The target is a uracil-DNA glycosylase-like domain-containing protein from Pseudomonadota.

Target sequence: MVHIYSFNPVSNADARILILGSMPGKKSLEQNQYYAHPSNVFWKLMGELINAHPHLPYAQRLEILKTSGIALWDVLAACERGESSLDSNIKEEAANNFAEFFAQHPHITQVFFNGSKAEQCFKKFVVDKQTLPSLELHRLPSTSPAHAGMRYADKLKAWRAALIP

Starting nanobody, numbered sequentially along the chain: DVQLVESGGGVVQPGGSLRLSCVASGYTGRFFLMGWYRQAPGKEREKVAHITILGLAKYADSAKGRFTISRDESKNTVYLQMNSLRPEDTAAYYCRADITANSDAYWGQGTLVTVSS

Predicted complex (target, then binder):
């Protein structure tokens, strides 16, 4: 069993939108970067939607996100992961402190879940467990390579419709 | 060969309004930032407002409450609605566009705004 910890949020106080995953994947933890797996299309989408192109240095991509009004985080603060399967034994106290986060980011009105697992974790461990402001909650198709059933063009259409009004 | 062309400048009385437009051409993508700067005679160029690719607008203190920046992605155009104009708003107004947050800026030729009785 390996204990893993999620990253600090990427944000500034002006953020309007929060994008949430459930927990960083193995490649992201190894590289200490959000969505680092080469087959994860998150940065390909951000390149097309906000010019945070995958070829740019990671720090520059983060600055483009923050300047655009996007915050990044994950729902879960910590979990245990087995080597042979992706299985999670997460207690309620293992979720990140969203009440505190939203207090520090008063302009966030929309939360977009990167895939259904992030949404499920948020509903299970955060909603009705923490005092939250009024938020619009939306699920987007996962950028993970594990969810390859949707064509890239359809993922782009969904993410564009959500992020660019 | 990105080109930015401003329009909408002119002469207006104090308390009046003008709407500036800037049309960008020569780039098929979307600009990360578009904005307005101004330069009065003998002064340094200063930011008035900018708007990001996702619609987050920011204003200089001198513009807050009076000016509104907006963009129309279908026309690759940025606007500055200027209300309650004052003589100190007299300046050449320049459009700026950045492809990324750290790219070189592209500038228009400017449009003159004169506020006088």
């Amino acid at each position: 069993m390996v204990h893993i910890y999620s990253f600090n949020p990427v944000s500034n106080a002006d953020a309007r939108i929060l994008i949430l995953g459930s927990m960083p994947g193995k490649k992201s933890l190894e590289q200490n970067q959000y969505y680092a797996h080469p087959s994860n299309v998150f940065w390909k989408l951000m390149g097309e939607l906000i010019n945070a192109h995958p070829h740019l240095p990671y720090a520059q991509r983060l600055e483009i996100l923050k300047t655009s009004g996007i915050a990044l985080w994950d729902v879960l603060a910590a979990c245990e992961r087995g080597e042979s399967s992706l299985d999670s034994n997460i207690k309620e106290e293992a979720a990140n402190n969203f009440a505190e986060f939203f207090a520090q980011h008063p302009h966030i009105t929309q939360v977009f879940f990167n895939g259904s697992k992030a949404e499920q974790c948020f509903k299970k461990f955060v909603v009705d467990k923490q005092t939250l402001p009024s938020l619009e909650l939306h699920r987007l198709p996962s950028t993970s390579p594990a969810h390859a059933g949707m064509r890239y063009a359809d993922k782009l259409k969904a993410w564009r419709a959500a992020l660019i009004p | 060969d990105v080109q930015l062309v401003e329009s909408g400048g002119g002469v207006v009385q104090p308390g009046g309004s003008l709407r500036l437009s800037c049309v960008a051409s020569g780039y098929t993508g979307r600009f990360f930032l578009m904005g307005w700067y101004r330069q009065a005679p003998g002064k340094e160029r200063e930011k008035v407002a900018h708007i990001t690719i996702l619609g987050l607008a920011k204003y200089a203190d001198s513009a807050k409450g009076r000016f509104t920046i907006s963009r129309d992605e279908s026309k690759n155009t940025v606007y500055l609605q200027m209300n309650s104009l004052r003589p100190e708003d007299t300046a050449a107004y320049y459009c700026r566009a950045d492809i990324t947050a750290n790219s070189d800026a592209y500038w228009g030729q400017g449009t003159l705004v004169t506020v006088s009785s």

None of these binders has been made or assayed, and all structures and binding effects are computed predictions.

## Trial 1: F32L

With F32L in CDR1, the binder's predicted hold on the target tightens greatly. Leucine packs against target helix residues I64, T67 and S68, as phenylalanine does. Elsewhere, binder L33 now reaches target T67, binder T52 hydrogen-bonds to the backbone of target S68, and binder L54 meets target L163. The smaller, still hydrophobic side chain may let the neighbouring residues settle closer. This variant becomes the template, the best design so far, on which the next trial is built and against which it is judged.

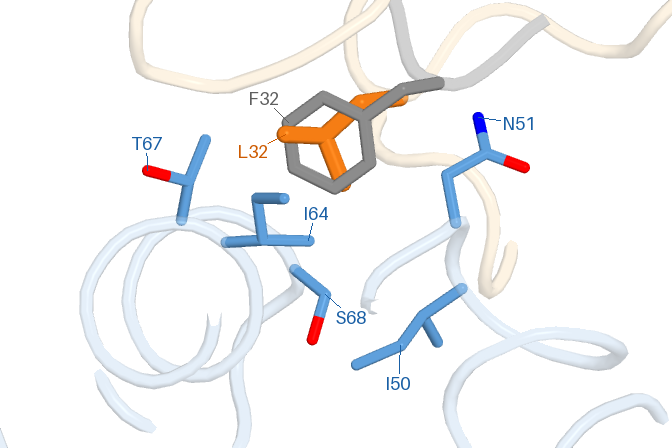
F32L near target I64, T67 and S68, with the old side chain in gray, the new one in orange and target residues in blue. Each close-up shows one of several predicted models, with close polar atoms joined by dashes; the description keeps to bonds found in a majority of the models.

## Trial 2: F31Q, L56I and K58R

Together, F31Q in CDR1 and L56I and K58R in CDR2 are predicted to be highly detrimental to binding. In the template, F31 grazes target N51, L56 packs against target R16, and K58 forms a salt bridge with target D14. The variant cannot be placed reliably on the target. Although both CDR2 substitutions are conservative, they alter side-chain shape; the loss cannot be assigned to any one of the three.

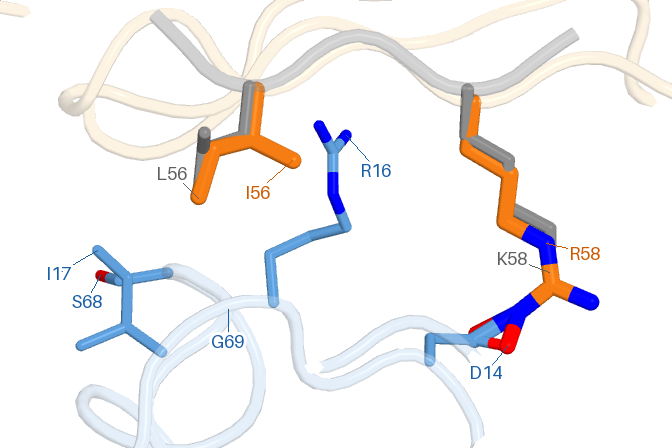
L56I and K58R near target D14, R16 and G69.

## Trial 3: L56D

Incorporating L56D is expected to reduce affinity sharply. The template's leucine lies against R16 in a target loop, whereas the aspartate variant has no dependable binding pose. An acid might seem a natural partner for arginine, but arginine also has a nonpolar stalk. The result suggests that covering this stalk matters more here than pairing with the charge.

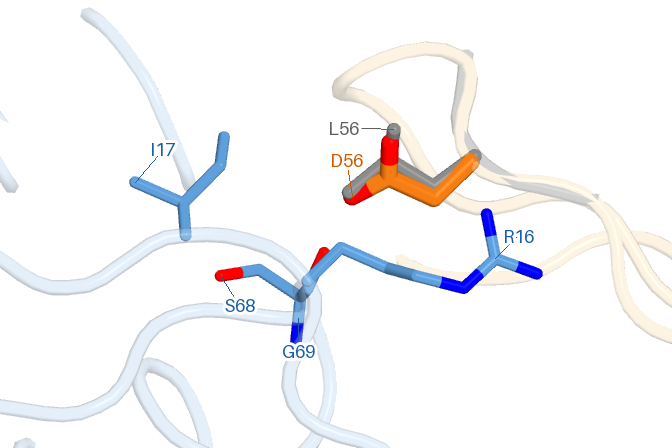
L56D laid onto the template's pose, near target R16, I17 and G69.

## Trial 4: L32Y

The L32Y variant is predicted to associate with the target far less readily than the template. Leucine sits against target I64, T67 and S68, and with tyrosine the complex is no longer modelled with confidence. Tyrosine restores the ring removed in trial 1 and adds a hydroxyl, which may make it too bulky and polar for this helix surface.

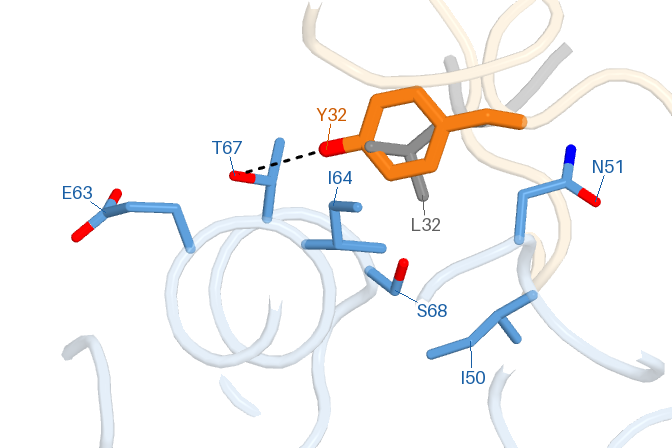
L32Y near target I64, T67 and S68.

## Trial 5: L32A

Compared with the template, L32A gives much weaker predicted binding. No well-defined complex emerges. A methyl group probably cannot cover target I64, T67 and S68 as leucine does. Taken with the phenylalanine and tyrosine results, this points to a preference for a medium-sized hydrophobic side chain.

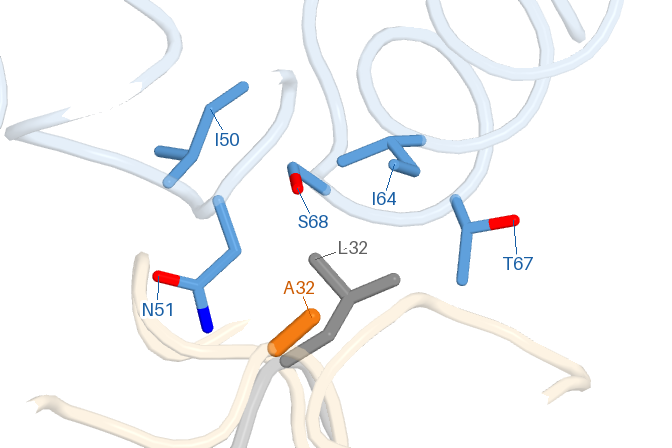
L32A near target I64, T67 and S68.

## Trial 6: I99S

With I99S in CDR3, the modelled hold on the target loosens. I99 hydrogen-bonds through its backbone to target loop residue N51, while S99 only brushes that residue. Serine has the same backbone groups, so the effect is presumably indirect: the branched isoleucine may help to hold CDR3 in shape.

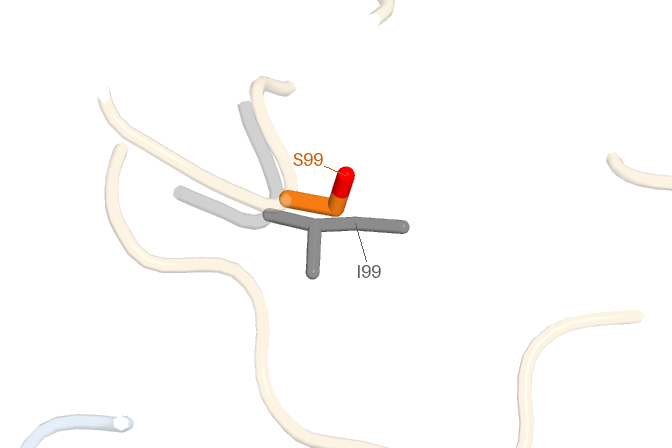
I99S, with no target residue close enough to be drawn.

## Trial 7: R30N

Applied to the template, R30N in CDR1 is predicted to be very damaging to binding. R30 donates a hydrogen bond to the backbone of target L49, and its own backbone bonds to target N51. With asparagine, the binder's placement becomes uncertain. Asparagine can also donate hydrogen bonds, but it is uncharged and probably too short to reach L49.

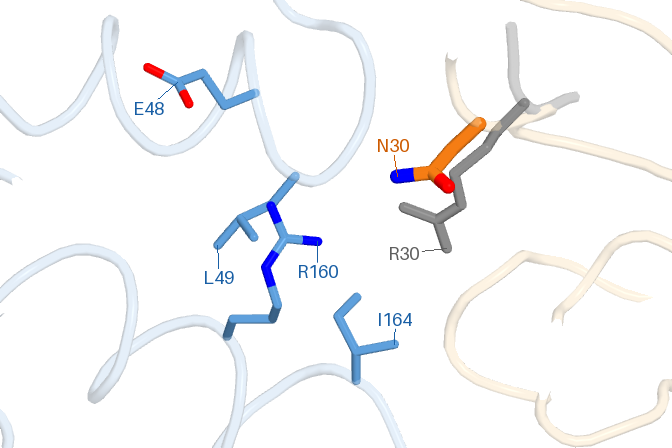
R30N near target E48, L49 and I164.

## Trial 8: I53Y, A57Q and N102S

Incorporating I53Y and A57Q in CDR2 with N102S in CDR3 lowers the computed affinity substantially. In the template, I53 packs against target I50, the A57 backbone hydrogen-bonds to target R16, and N102 rests against target Q60. The variant yields no trustworthy pose. Tyrosine could disturb the aliphatic contact with I50, but its effect is not separable from those of the other substitutions.

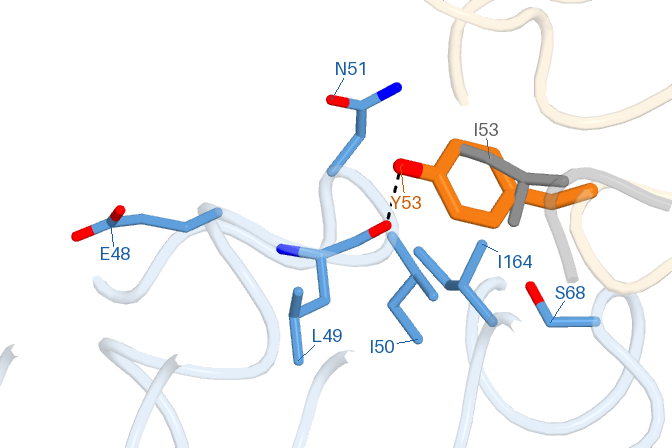
I53Y near target L49, I50 and N51.

## Trial 9: I53L

The I53L variant is expected to engage the target much less readily than the template. Isoleucine contacts target helix residue I50, whereas its isomer leaves the binding mode unresolved. Size and hydrophobicity are essentially unchanged, so shape is the likely cause. Branching at the β-carbon may fit I50 better or support the conformation of CDR2.

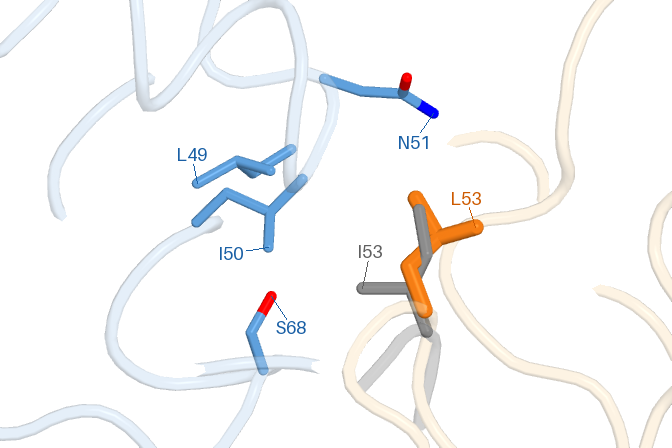
I53L near target I50 and S68.

## Trial 10: I53Y, L56R and T100P

Relative to the template, I53Y and L56R in CDR2 with T100P in CDR3 give far weaker predicted binding. The original residues pack against target I50, R16 and I64, respectively, and the variant has no reliable pose. Arginine could be repelled by target R16, tyrosine could crowd target I50, and proline could redirect CDR3. The trial does not distinguish among these possibilities.

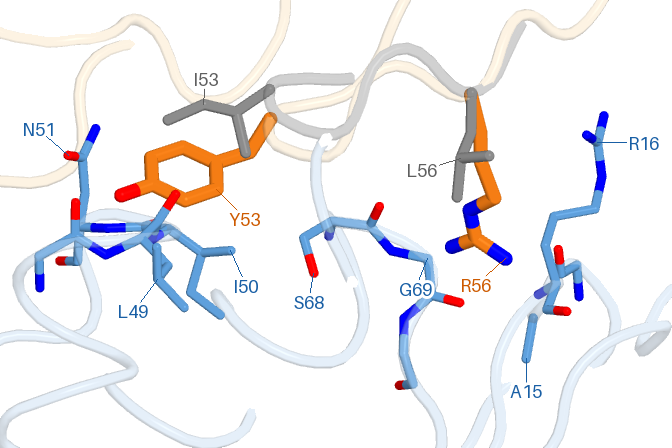
I53Y and L56R laid onto the template's pose, near target R16, I50 and S68.

## Trial 11: L32Y, L56F and N102G

With L32Y, L56F and N102G, the binder's predicted grip slackens. Y32 keeps contact with target T67 but gives up I64 and S68. F56 extends from target R16 to I17 and G69, while G102 loses target Q60. The backbone of binder A101 gains a hydrogen bond to Q60, but binder L54 and T100 part from target I164 and I64, respectively.

The decline is milder than with L32Y alone, so the other two substitutions appear to compensate in part, perhaps through the broader nonpolar contact of F56.

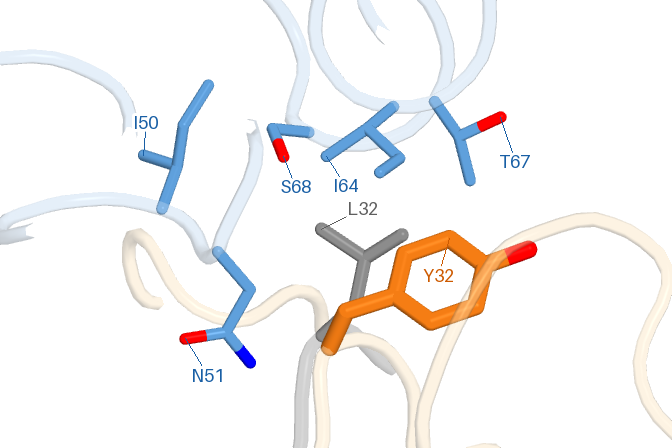
L32Y near target I64, T67 and S68.

## Trial 12: N102D

N102D is predicted to be strongly unfavorable for binding. N102 lies against target helix residue Q60, and the aspartate variant cannot be positioned with confidence. The substitution preserves shape but exchanges a hydrogen-bond donor for a negative charge. Repulsion from E63 on the same target helix is conceivable, although the contacts do not establish a cause.

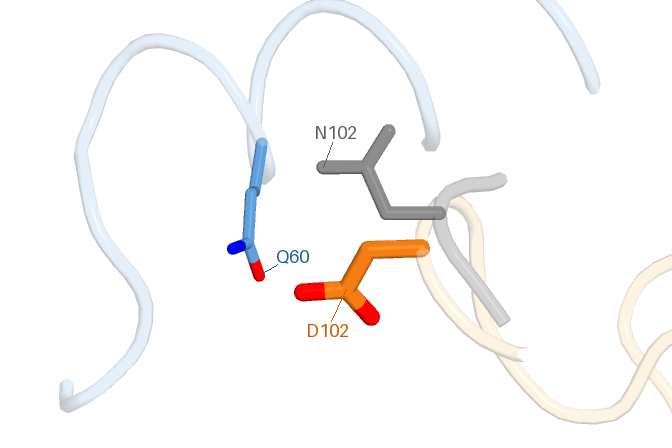
N102D laid onto the template's pose, near target Q60.

## Trial 13: K58Y

Incorporating K58Y in CDR2 is expected to boost affinity greatly. Lysine packs against target D14 and forms a salt bridge with it. Tyrosine instead hydrogen-bonds to the D14 backbone and packs against both D14 and R16, and binder L56 gains contact with target G69. A ring with a polar tip seems to suit this target loop better than a flexible cation beside R16.

The gain comes even though binder I99, T100 and N102 lose their contacts with target N51, I64 and Q60, so those CDR3 contacts appear dispensable in this variant. It becomes the template, carrying F32L and K58Y.

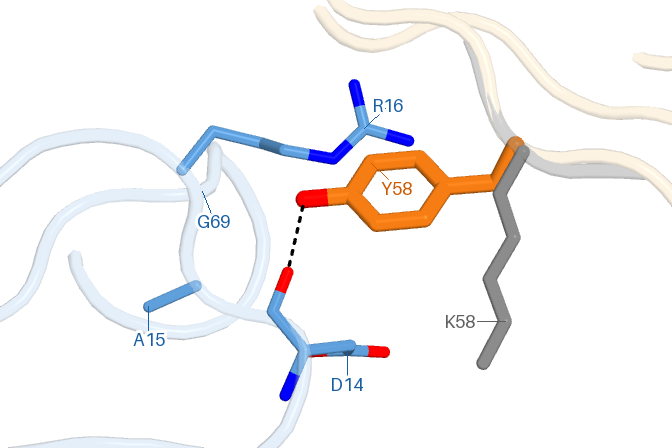
K58Y near target D14, A15 and R16.

## Trial 14: A101L

The A101L variant is predicted to associate about as readily as the template. Alanine at this CDR3 position packs against target E63 and I64. Leucine keeps these contacts and reaches target T67, but binder L32 loses contact with target S68. The gain and loss may offset each other, and the substitution is not carried forward.

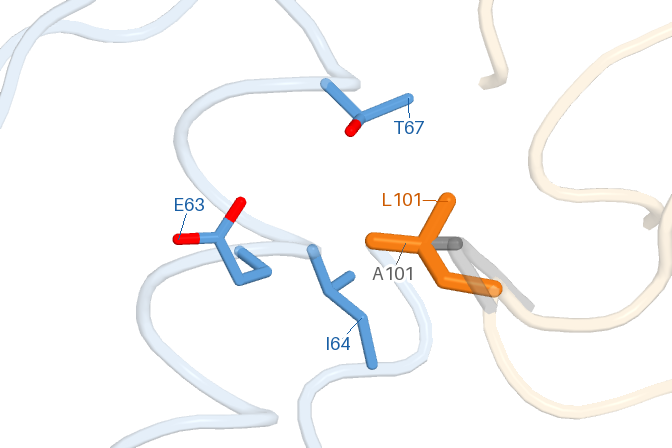
A101L near target E63, I64 and T67.

## Trial 15: L54T, T100Y and A101K

Against the template, L54T in CDR2 with T100Y and A101K in CDR3 is much weaker in predicted binding. L54 occupies a largely hydrophobic patch formed by target I50, S68, I70, L163 and I164. T100 only skims target Q60, and A101 contacts target E63 and I64. No convincing pose is found for the variant. A small, polar threonine would plausibly leave the patch underfilled, but the CDR3 substitutions may also contribute.

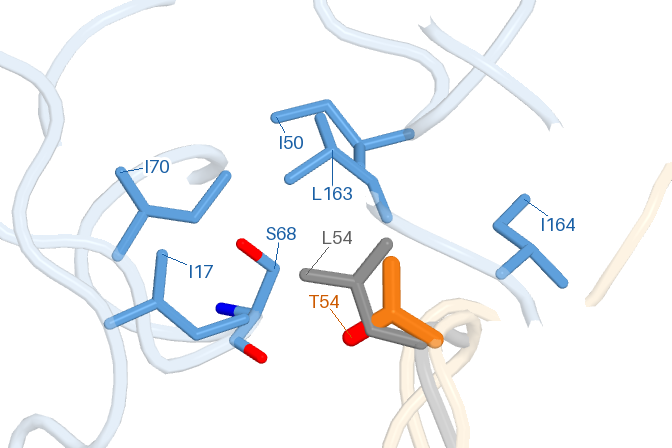
L54T laid onto the template's pose, near target I50, I70, L163 and I164.

## Trial 16: Y27F

With Y27F in CDR1, the modelled hold on the target is essentially unchanged. Y27 makes only glancing contact with target N51, and F27 has no consistent partner. The hydroxyl appears to contribute little at this edge of the interface. The template keeps tyrosine.

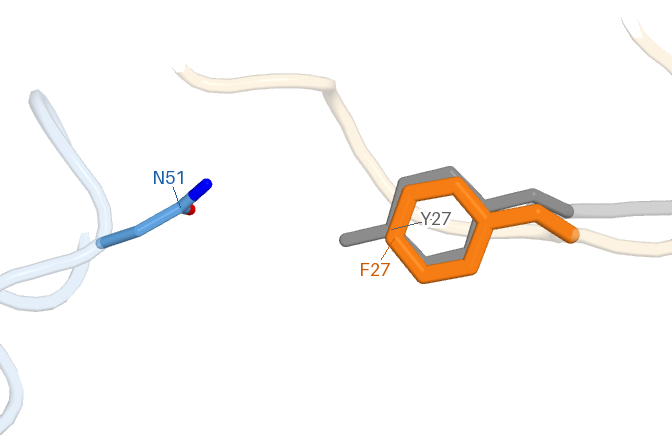
Y27F near target N51.

## Trial 17: G55R, A101P and A105G

Applied together, G55R in CDR2 and A101P and A105G in CDR3 are predicted to benefit binding. G55 has no steady partner, whereas R55 hydrogen-bonds to the backbone of target P165. P101 retains alanine's packing against target E63 and I64, and position 105 makes no lasting contact before or after. The reach of arginine and a stiffening of CDR3 by proline are both plausible contributors, but neither is tested alone. All three substitutions enter the template.

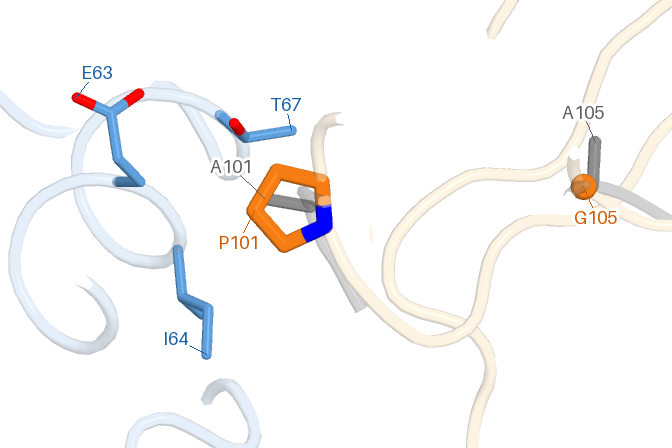
A101P and A105G, with target E63, I64 and T67.

## Trial 18: L32R, L33F and L56I

Incorporating L32R and L33F in CDR1 with L56I in CDR2 cuts the expected affinity sharply. R32 hydrogen-bonds to target T67 but loses leucine's packing against I64, T67 and S68. F33 loses target T67, and I56 keeps target R16 but not I17 or G69. The new polar bond seemingly cannot offset the packing lost across all three positions, and the template is unchanged.

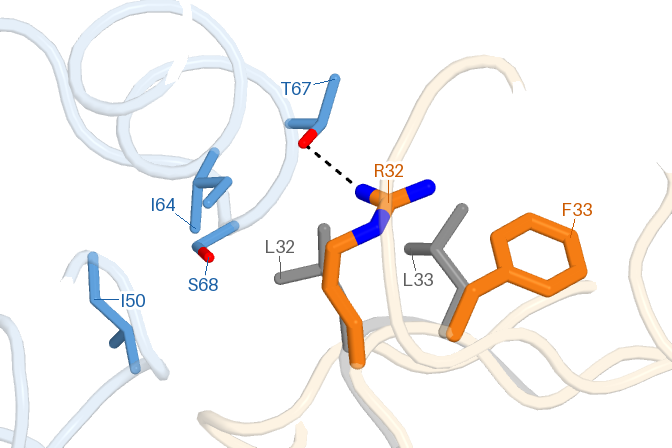
L32R and L33F near target I64, T67 and S68.

## Final design and target preferences

The best design is the trial 17 variant, carrying F32L, G55R, K58Y, A101P and A105G. Its interface is modelled with confidence, and its predicted binding is far stronger than that of the starting nanobody.

Final sequence: DVQLVESGGGVVQPGGSLRLSCVASGYTGRFLLMGWYRQAPGKEREKVAHITILRLAYYADSAKGRFTISRDESKNTVYLQMNSLRPEDTAAYYCRADITPNSDGYWGQGTLVTVSS

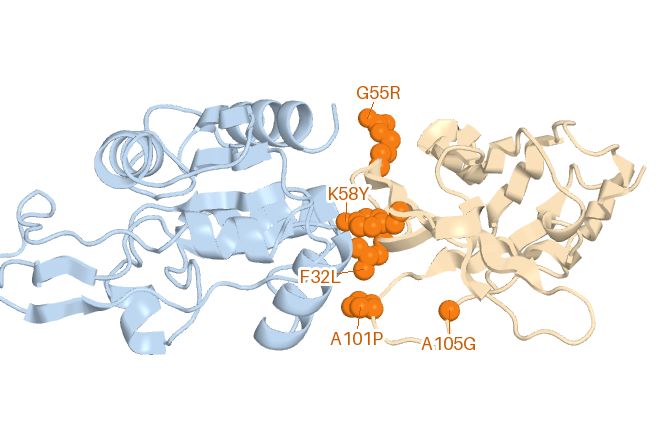
The final complex, with the target in pale blue, the binder in pale orange and side chains that differ from the start as orange spheres.

The predictions favor an interface carried mainly by CDR1 and CDR2. Against target I64, T67 and S68, they favor a medium-sized aliphatic residue, leucine, at binder position 32, with L33 alongside. Target I50 is best met by the β-branched binder I53, while binder L54 covers the adjoining hydrophobic patch. The target loop at D14 and R16 suits a nonpolar side chain at binder position 56 and tyrosine at 58, even at the cost of a salt bridge.

Long hydrogen-bond donors serve the target's backbone: binder R30 reaches L49 and, with less direct evidence of benefit, binder R55 reaches P165. Binder position 101 accepts alanine, leucine or proline against target E63 and I64, and position 27 tolerates phenylalanine.

The predictions disfavor aromatic or very small residues at binder position 32, asparagine at 30 and even leucine at 53. They also argue against aspartate at 56 and, at least while K58 is present, against serine at 99 and aspartate at 102.